# Changing a minibinder against GFA

A single tryptophan sits on a strand at this binding site, in the company of several phenylalanines. The target is GFA, the glutathione-dependent formaldehyde-activating protein from Gammaproteobacteria, and the design is a helical minibinder of 64 residues.

Target sequence: MQGKCLCGNTEFSCDVSTTPLKIYQCHCSLCKKQSGSSANSATIIEATHFQWTKRHNIKIWKKPTGFSAHFCGECGCPVPNDFAGKYVWIPVGLLEMADRSVTVEVVANFCLSSKSDWHSIDSEAANFEGLPSFKEVLALLS

Starting binder: NEEAALANFFSVEYDKALRLYREGKITSLDELRAFFRKNLGADGDLAYAIFTRIFPEVARRLAQ

A model of the two together, with the target as the first chain:
């Protein structure tokens, strides 16, 4: 599976050997601002299943509290970022799914205490008022 | 490093903790730890430990 930012200066491949592709939606205030939407739709994979094929002009902005936004400096798209060399966070909107038979499943919603009233969620997902443990996030996405 | 990645994961709760501290609504280390335990469950003590290392001046003031 491939993903690209809007201008193509950022490009990657990832191995999603299982279907459906499992994603989460985080409704926290930081994720709403970062995505410019009601939630941030993302997945996390092991770094061994991810490869950059183009990596130009990535900018990083960090809050003092640890939040970081990685984005293409040309087109502004949020881009994947490394998690301690073990995992990679992937914004799902960059994945090229239109040309593939890949089904997507929202397996979890985080931070529902901050959910926008105009966003509907699937009651069959694992639905959390706050943030589950990181170990639990990885289990839900596996 | 792993601590920085975990701080990124916890960052919305760190923003909340700092706001409550600045507003005088968290006034002790016990209250800070209780906040993280309530909001992060199994990760609460881990998030607390990382927070006090990232914001040592806040931790010092709350210890008084």
């Amino acid at each position: 599976m491939q993903g690209k930012c809007l201008c193509g200066n950022t490009e990657f491949s990832c191995d999603v050997s299982t279907t459906p592709l499992k994603i989460y939606q985080c409704h926290c205030s930081l994720c709403k601002k970062q995505s410019g939407s009601s939630a941030n739709s993302a997945t996390i994979i092991e770094a061994t299943h991810f490869q950059w094929t183009k990596r130009h002009n990535i900018k990083i902005w960090k809050k003092p509290t640890g939040f970081s936004a990685h984005f293409c400096g040309e087109c502004g798209c949020p881009v994947p970022n490394d998690f301690a060399g073990k995992y990679v966070w992937i914004p799902v909107g960059l994945l090229e799914m239109a040309d593939r038979s890949v089904t997507v499943e929202v397996v979890a919603n985080f931070c529902l205490s901050s959910k926008s009233d105009w966003h509907s969620i699937d009651s069959e997902a694992a639905n959390f008022e706050g943030l589950p443990s990181f170990k639990e996030v990885l289990a839900l996405l596996s | 490093n792993e601590e920085a990645a975990l701080a990124n994961f916890f960052s919305v709760e760190y923003d909340k903790a700092l706001r409550l501290y600045r507003e005088g609504k968290i006034t002790s280390l016990d209250e800070l730890r209780a906040f993280f335990r309530k909001n992060l469950g199994a990760d609460g003590d881990l998030a607390y430990a990382i927070f006090t290392r990232i914001f040592p001046e806040v931790a010092r003031r709350l210890a008084q």

All structures and all shifts in binding described here come from computation, not measurement. Each step alters the best design so far, called the template.

## Step 1: F9Y and E31Q

On binder helix 1, Phe9 rests against target Leu131, Ser133, Phe134 and Val137. On helix 2, Glu31 makes no lasting contact. Does predicted binding get worse or better with F9Y and E31Q?

Result: Better, and this becomes the template. Tyr9 gives up target Ser133 but hydrogen bonds to the Pro132 backbone. Since binder Gln31 stays out of contact, the added hydroxyl is the likelier cause, though neither change is tested alone.

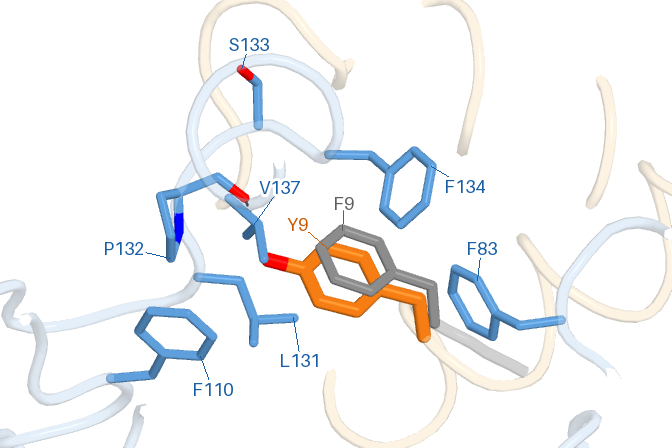
F9Y beside target Leu131, Pro132 and Phe134, with the old side chain gray, the new one orange and target residues blue. Only one of the repeated predictions is pictured each time, with dashes for its possible hydrogen bonds; some don't hold up in repeat predictions, and the text doesn't count them.

## Step 2: E13D and K16R

In binder helix 1, Glu13 grazes target Leu131, while Lys16 has no steady partner. In the model, do E13D and K16R tighten or loosen the complex?

Result: They loosen it greatly, and the template stays. The variant cannot be placed reliably. Both changes conserve charge, and the sparse original contacts do not explain the loss.

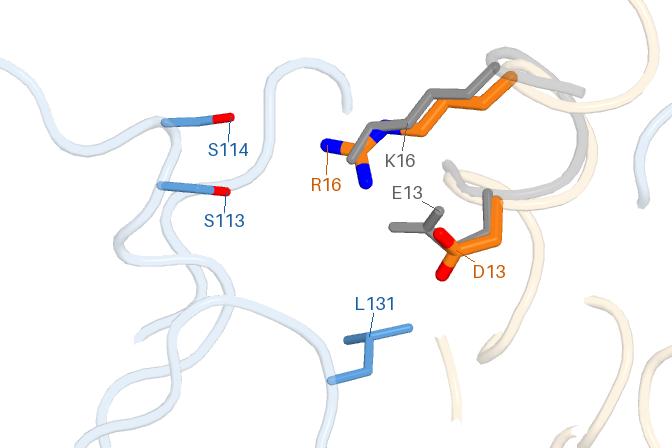
E13D and K16R with target Ser113, Ser114 and Leu131.

## Step 3: I54L and F55L

Ile54, on binder helix 3, brushes target Pro64, and Phe55, in the following loop, leans on target Thr65. I54L with F55L: good idea or bad idea for binding?

Result: Good idea; predicted affinity rises sharply, and both are kept. Leu54 now meets target Thr65 and Leu55 meets Pro64, while binder Asp15 stops packing against Thr65. The leucines may fit this target loop better as a pair.

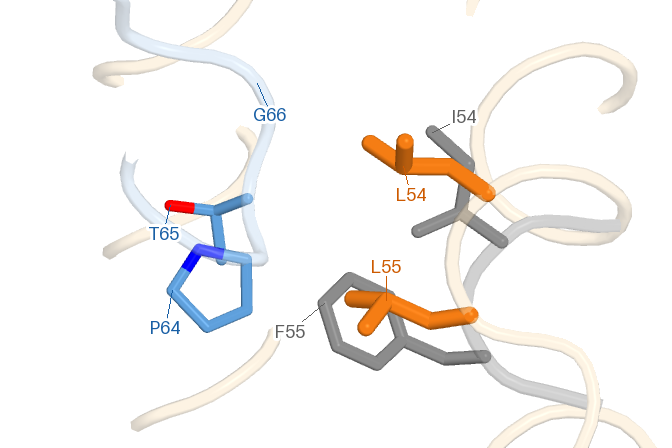
I54L and F55L by target Pro64, Thr65 and Gly66.

## Step 4: V12I and Y14D

Along binder helix 1, Val12 touches target Cys28 and Leu30, and Tyr14 touches target Thr65. What is the verdict on V12I with Y14D: help, hindrance or neither?

Result: A large hindrance to predicted binding, so both are dropped. Ile12 adds target Leu131 and Asp14 still reaches Thr65, but binder Leu54 loses that threonine. Crowding at 12 or a charge replacing the ring at 14 could be responsible.

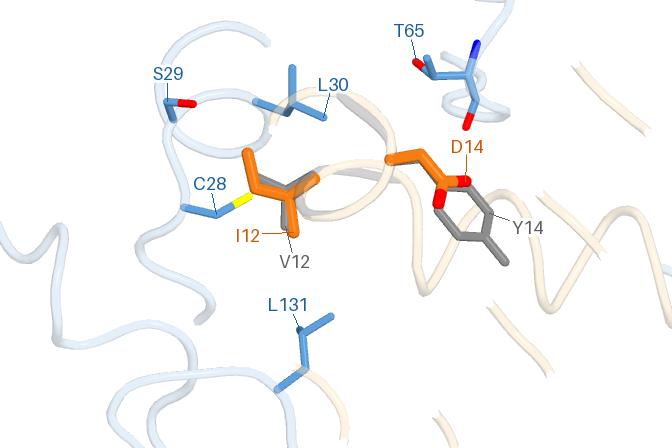
V12I and Y14D with target Cys28, Leu30, Thr65 and Leu131.

## Step 5: S11V

Ser11, on binder helix 1, lies against target Gly66 and Phe67. How would binding shift if the binder took on S11V?

Result: It is predicted to weaken greatly, and serine stays. No convincing bound arrangement emerges. The helix probably sits too close to the target here for a branched, nonpolar side chain.

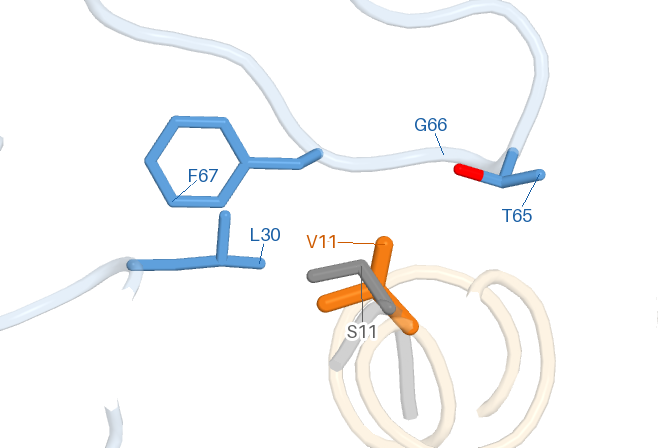
S11V near target Gly66 and Phe67.

## Step 6: L6M and D15F

Binder Leu6 contacts target Phe134. Further along helix 1, Asp15 forms a salt bridge with target Lys63 and a hydrogen bond with Thr65. Might the variant with L6M and D15F be expected to bind more poorly?

Result: Yes, far poorer binding is expected, and neither is kept. The model finds no dependable complex. Phenylalanine can make neither of the aspartate's polar interactions, a plausible cause, although methionine may contribute.

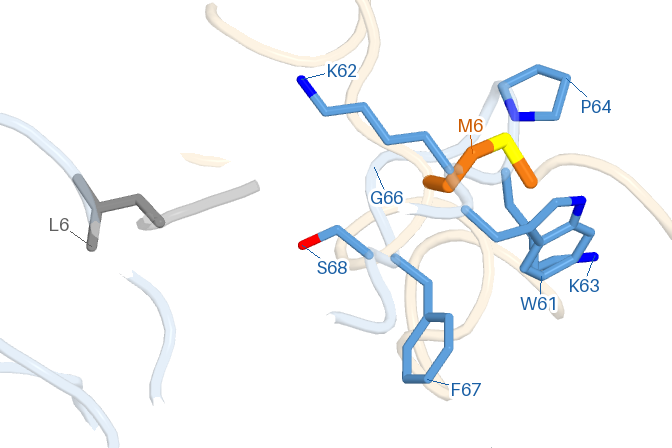
L6M, with the variant laid onto the template's pose and target Lys63, Phe67 and Ser68 drawn.

## Step 7: Y9W and D43F

Binder Tyr9 lies among target Phe110, Leu131, Phe134 and Val137 and bonds to the Pro132 backbone. Asp43, on binder helix 3, touches target Ser133 and hydrogen bonds to the Phe134 backbone. Is modelled binding worse or better with Y9W and D43F?

Result: Much worse, with no trustworthy placement, so the template stands. Both side chains grow and lose the groups that bond to the target backbone; either change could matter.

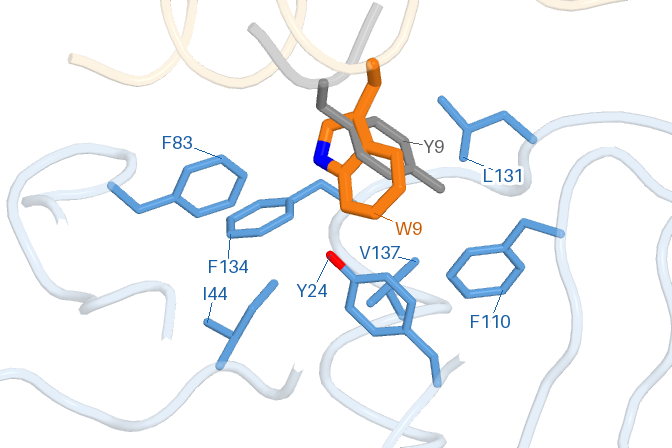
Y9W among target Phe110, Leu131, Phe134 and Val137.

## Step 8: A7E and L54V

Ala7, on binder helix 1, skims target Thr65 and Gly66, and binder Leu54 rests on Thr65. Do A7E and L54V tighten or loosen the computed complex?

Result: They loosen it and are set aside. Glu7 gains a salt bridge with target Lys62 and packs against Gly66, Val54 retains Thr65, and binder Asp15 adds packing with target Lys63 and Thr65. These gains leave the decline unexplained.

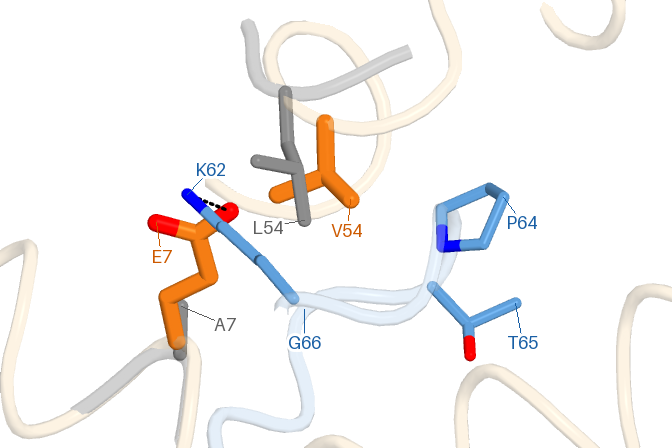
A7E and L54V with target Lys62, Thr65 and Gly66.

## Step 9: N8F

Asn8, on binder helix 1, touches target Phe67 and hydrogen bonds to the side chain and backbone of Ser68. So, N8F: good idea or bad?

Result: Good idea; computed affinity rises, and Phe8 joins the template. Its ring meets target Phe67, Phe83 and Trp89, the site's tryptophan. Binder Ala5 also reaches Trp89, and binder Asn1 forms a backbone-to-backbone hydrogen bond with Phe83. Covering this aromatic patch apparently outweighs the lost bonds to serine.

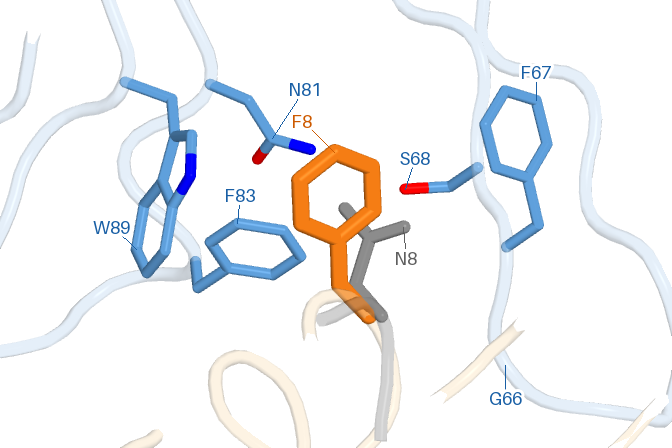
N8F with target Phe67, Ser68, Phe83 and Trp89.

## Step 10: Y14R and L54R

Binder Tyr14 and Leu54 both press on target Thr65, from different helices. Are Y14R and L54R a help, a hindrance or neither?

Result: A severe hindrance in the prediction, and both are discarded. The binder finds no settled position. Two new positive charges may be unwelcome beside a target loop that follows Lys62 and Lys63.

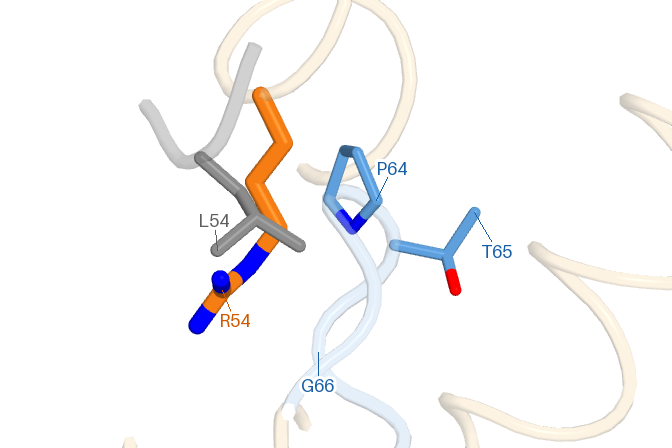
L54R beside target Pro64, Thr65 and Gly66.

## Step 11: F8N and L54M

Binder Phe8 covers target Phe67, Phe83 and Trp89, while binder Leu54 contacts Thr65. How would binding shift with F8N and L54M?

Result: It is expected to weaken, so the template holds. Asn8 recovers its bonds to target Ser68, but the Phe83 and Trp89 contacts gained in step 9 vanish. Met54 touches target Thr65 and Gly66. Undoing step 9 probably accounts for the decline, leaving methionine's effect unclear.

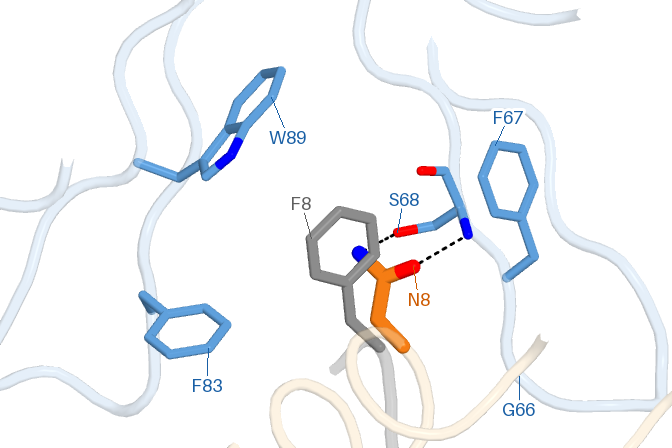
F8N with target Phe67, Ser68, Phe83 and Trp89.

## Step 12: F8E and L18P

Binder Phe8 occupies the aromatic patch, and Leu18, later in helix 1, touches target Thr65. Might F8E with L18P bind more poorly?

Result: Yes, much poorer binding is predicted, and neither carries forward. Glu8 only hydrogen bonds to target Ser68, and Pro18 hardly reaches Thr65. Binder Asn1 and Ala5 lose target Phe83 and Trp89, respectively. A charge likely suits the patch badly, and proline may distort the helix.

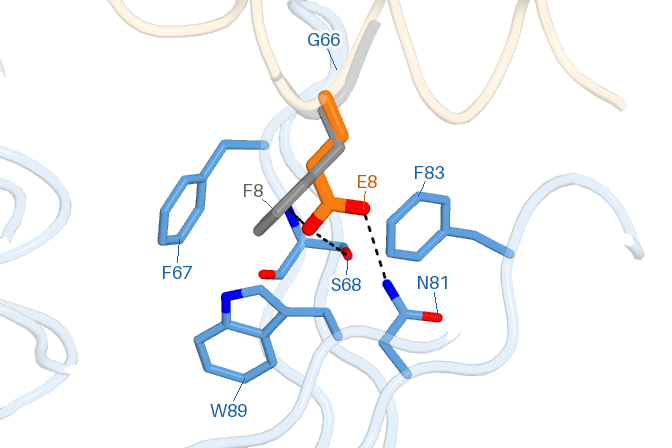
F8E near target Ser68, Phe83 and Trp89.

## Step 13: D15P and D43F

Binder Asp15 engages target Leu30, Lys63 and Thr65, and binder Asp43 engages target Ser133 and the Phe134 backbone. Does predicted binding get worse or better with D15P and D43F?

Result: Far worse, with no reliable complex, and both aspartates stay. Lost polar bonds and a proline within helix 1 are plausible causes. As in step 7, D43F has a companion change, so its own cost is unknown.

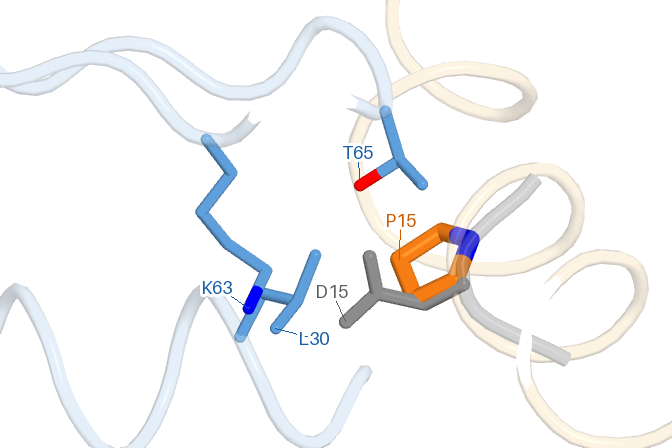
D15P, laid onto the template's pose, with target Leu30, Lys63 and Thr65.

## Step 14: F10L and L54F

Phe10, on binder helix 1, just reaches target Leu131, and binder Leu54 sits on target Thr65. In the model, do F10L and L54F tighten or loosen the complex?

Result: They loosen it substantially and are dropped. Leu10 remains marginal, and Phe54 merely brushes target Pro64 and Gly66. Binder Asn1, Ala5 and Leu40 lose target Phe83, Trp89 and Leu131, respectively, suggesting that one or both changes shift how the binder sits.

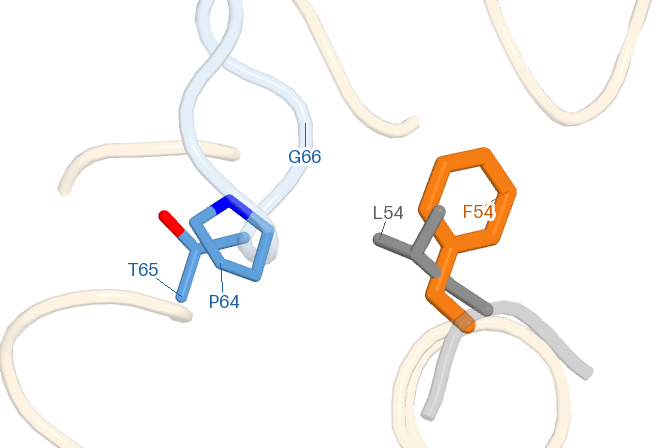
L54F by target Pro64, Thr65 and Gly66.

## Step 15: L18S and L40F

Binder Leu18 contacts target Thr65, and Leu40, on binder helix 2, contacts target Leu131. L18S plus L40F: good idea or bad?

Result: Bad idea; predicted binding drops steeply, and both leucines remain. Ser18 scarcely touches the threonine, while Phe40 keeps target Leu131. Lost packing at 18 may be the cause, but extra bulk at 40 cannot be excluded.

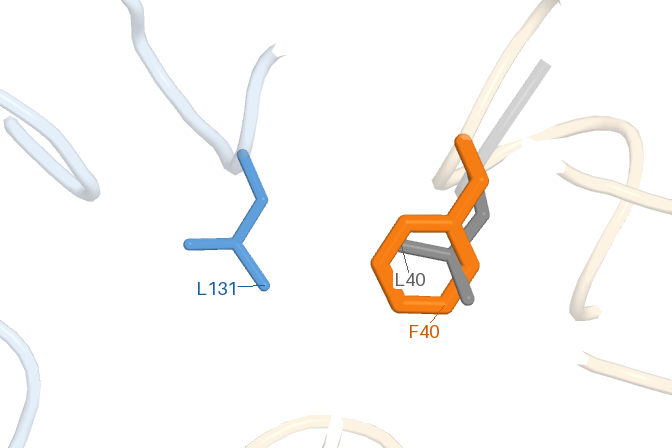
L40F next to target Leu131.

## Step 16: Y9R

Binder Tyr9 nestles against target Leu131, Phe134 and Val137 and bonds to the Pro132 backbone. What is the verdict on Y9R: help, hindrance or neither?

Result: A major hindrance to modelled binding, so tyrosine stays. No clear binding position emerges. Arginine can donate hydrogen bonds, but its charged, flexible chain probably substitutes poorly for a ring on this nonpolar surface.

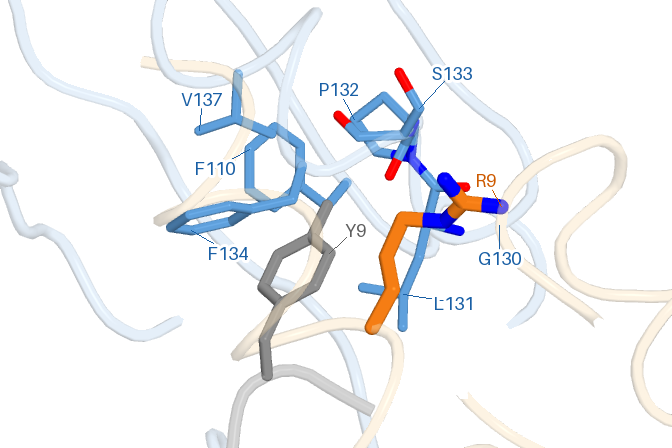
Y9R, laid onto the template's pose, with target Leu131, Pro132, Phe134 and Val137.

## Step 17: N1H and F8I

At the binder's tip, the Asn1 backbone bonds to that of target Phe83. Binder Phe8 spans target Phe67, Phe83 and Trp89. How would binding shift with N1H and F8I?

Result: It is predicted to weaken sharply, and the template is unchanged. His1 only grazes target Ala84, and Ile8 retains just Phe83. Binder Ala5 loses target Trp89, though binder Tyr9 adds packing on Pro132. Isoleucine seems too short to span the patch, but N1H may share the blame.

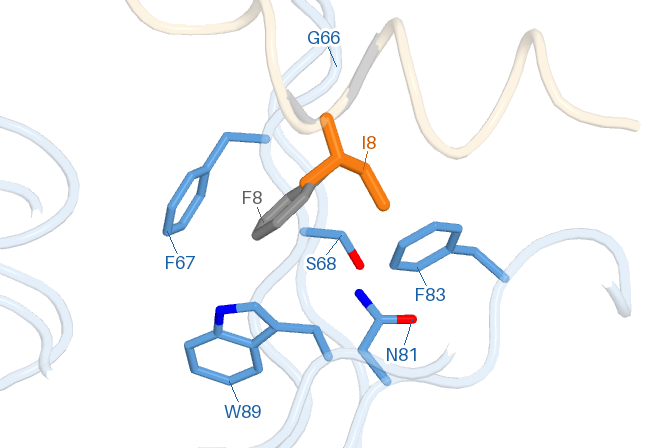
F8I with target Phe67, Phe83 and Trp89.

## Step 18: A5E and L40Y

Ala5, early in binder helix 1, tucks against target Phe83 and Trp89, and binder Leu40 meets Leu131. Might A5E with L40Y bind more poorly?

Result: Yes, far poorer binding is expected, and neither is adopted. Glu5 touches target Phe83, Lys86 and Tyr87 and bonds to the Lys86 backbone, but leaves Trp89. Tyr40 keeps target Leu131, and binder Tyr9 gains Ser133. Binder Asn1 loses its backbone bond and Phe8 loses target Phe67, so the larger side chains may displace helix 1.

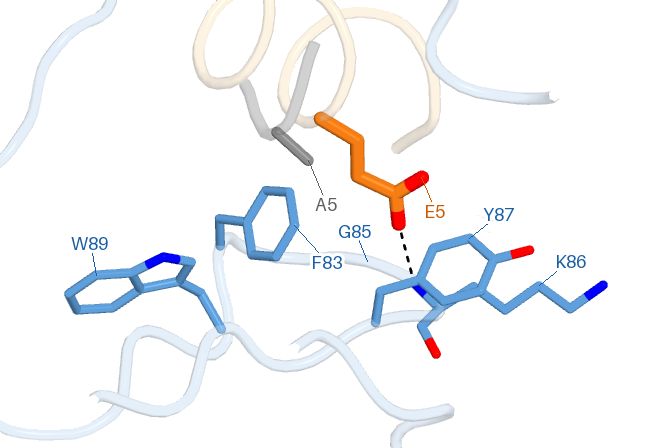
A5E among target Phe83, Lys86, Tyr87 and Trp89.

## Step 19: Y9I

Binder Tyr9 contacts target Leu131, Phe134 and Val137, with its hydrogen bond to Pro132. Is predicted binding worse or better with Y9I?

Result: Much worse, and tyrosine is retained. Ile9 reaches only target Phe134, while binder Ala5 and Asp15 lose target Trp89 and Leu30, respectively. Nonpolar character alone appears insufficient without the ring's reach and its hydroxyl.

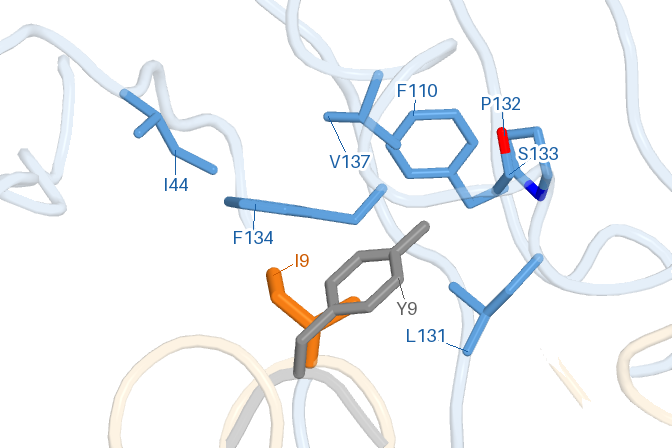
Y9I with target Leu131, Pro132, Phe134 and Val137.

## The final design

The best design carries F9Y, E31Q, I54L, F55L and N8F. It is predicted to bind far better than the starting binder, and its interface is modelled with confidence.

Final sequence: NEEAALAFYFSVEYDKALRLYREGKITSLDQLRAFFRKNLGADGDLAYAIFTRLLPEVARRLAQ

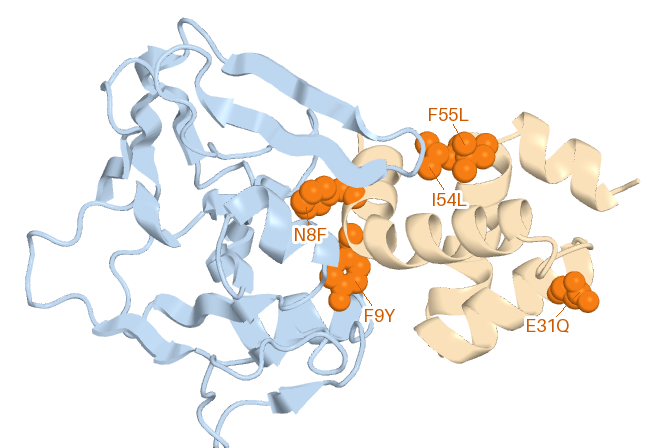
The whole final complex, with the target pale blue, the binder pale orange and side chains that differ from the start as orange spheres.

## What does this target want from a binder?

The predictions favor two aromatic side chains on binder helix 1. Phenylalanine at 8 spans target Phe67, Phe83 and Trp89. Tyrosine at 9 covers target Leu131, Phe134 and Val137 while bonding to the Pro132 backbone. Around them, the favored design keeps small residues at binder positions 5, 11 and 12, with the most direct evidence for Ser11.

Aspartates supply polar anchors: binder Asp15 to target Lys63 and Thr65, and binder Asp43 to the target's Phe134 backbone. Binder Leu54 and Leu55, with Tyr14 and Leu18, cover the target loop at Pro64 and Thr65, and binder Leu40 meets target Leu131. Support for these positions comes from paired changes, so their individual importance is less certain.

The predictions argue against charged or shorter side chains at binder positions 8 and 9, and against valine at 11. More tentatively, they disfavor removing the anchoring aspartates, putting proline in helix 1, adding charge at 14 or 54, and adding bulk at 5 or 40.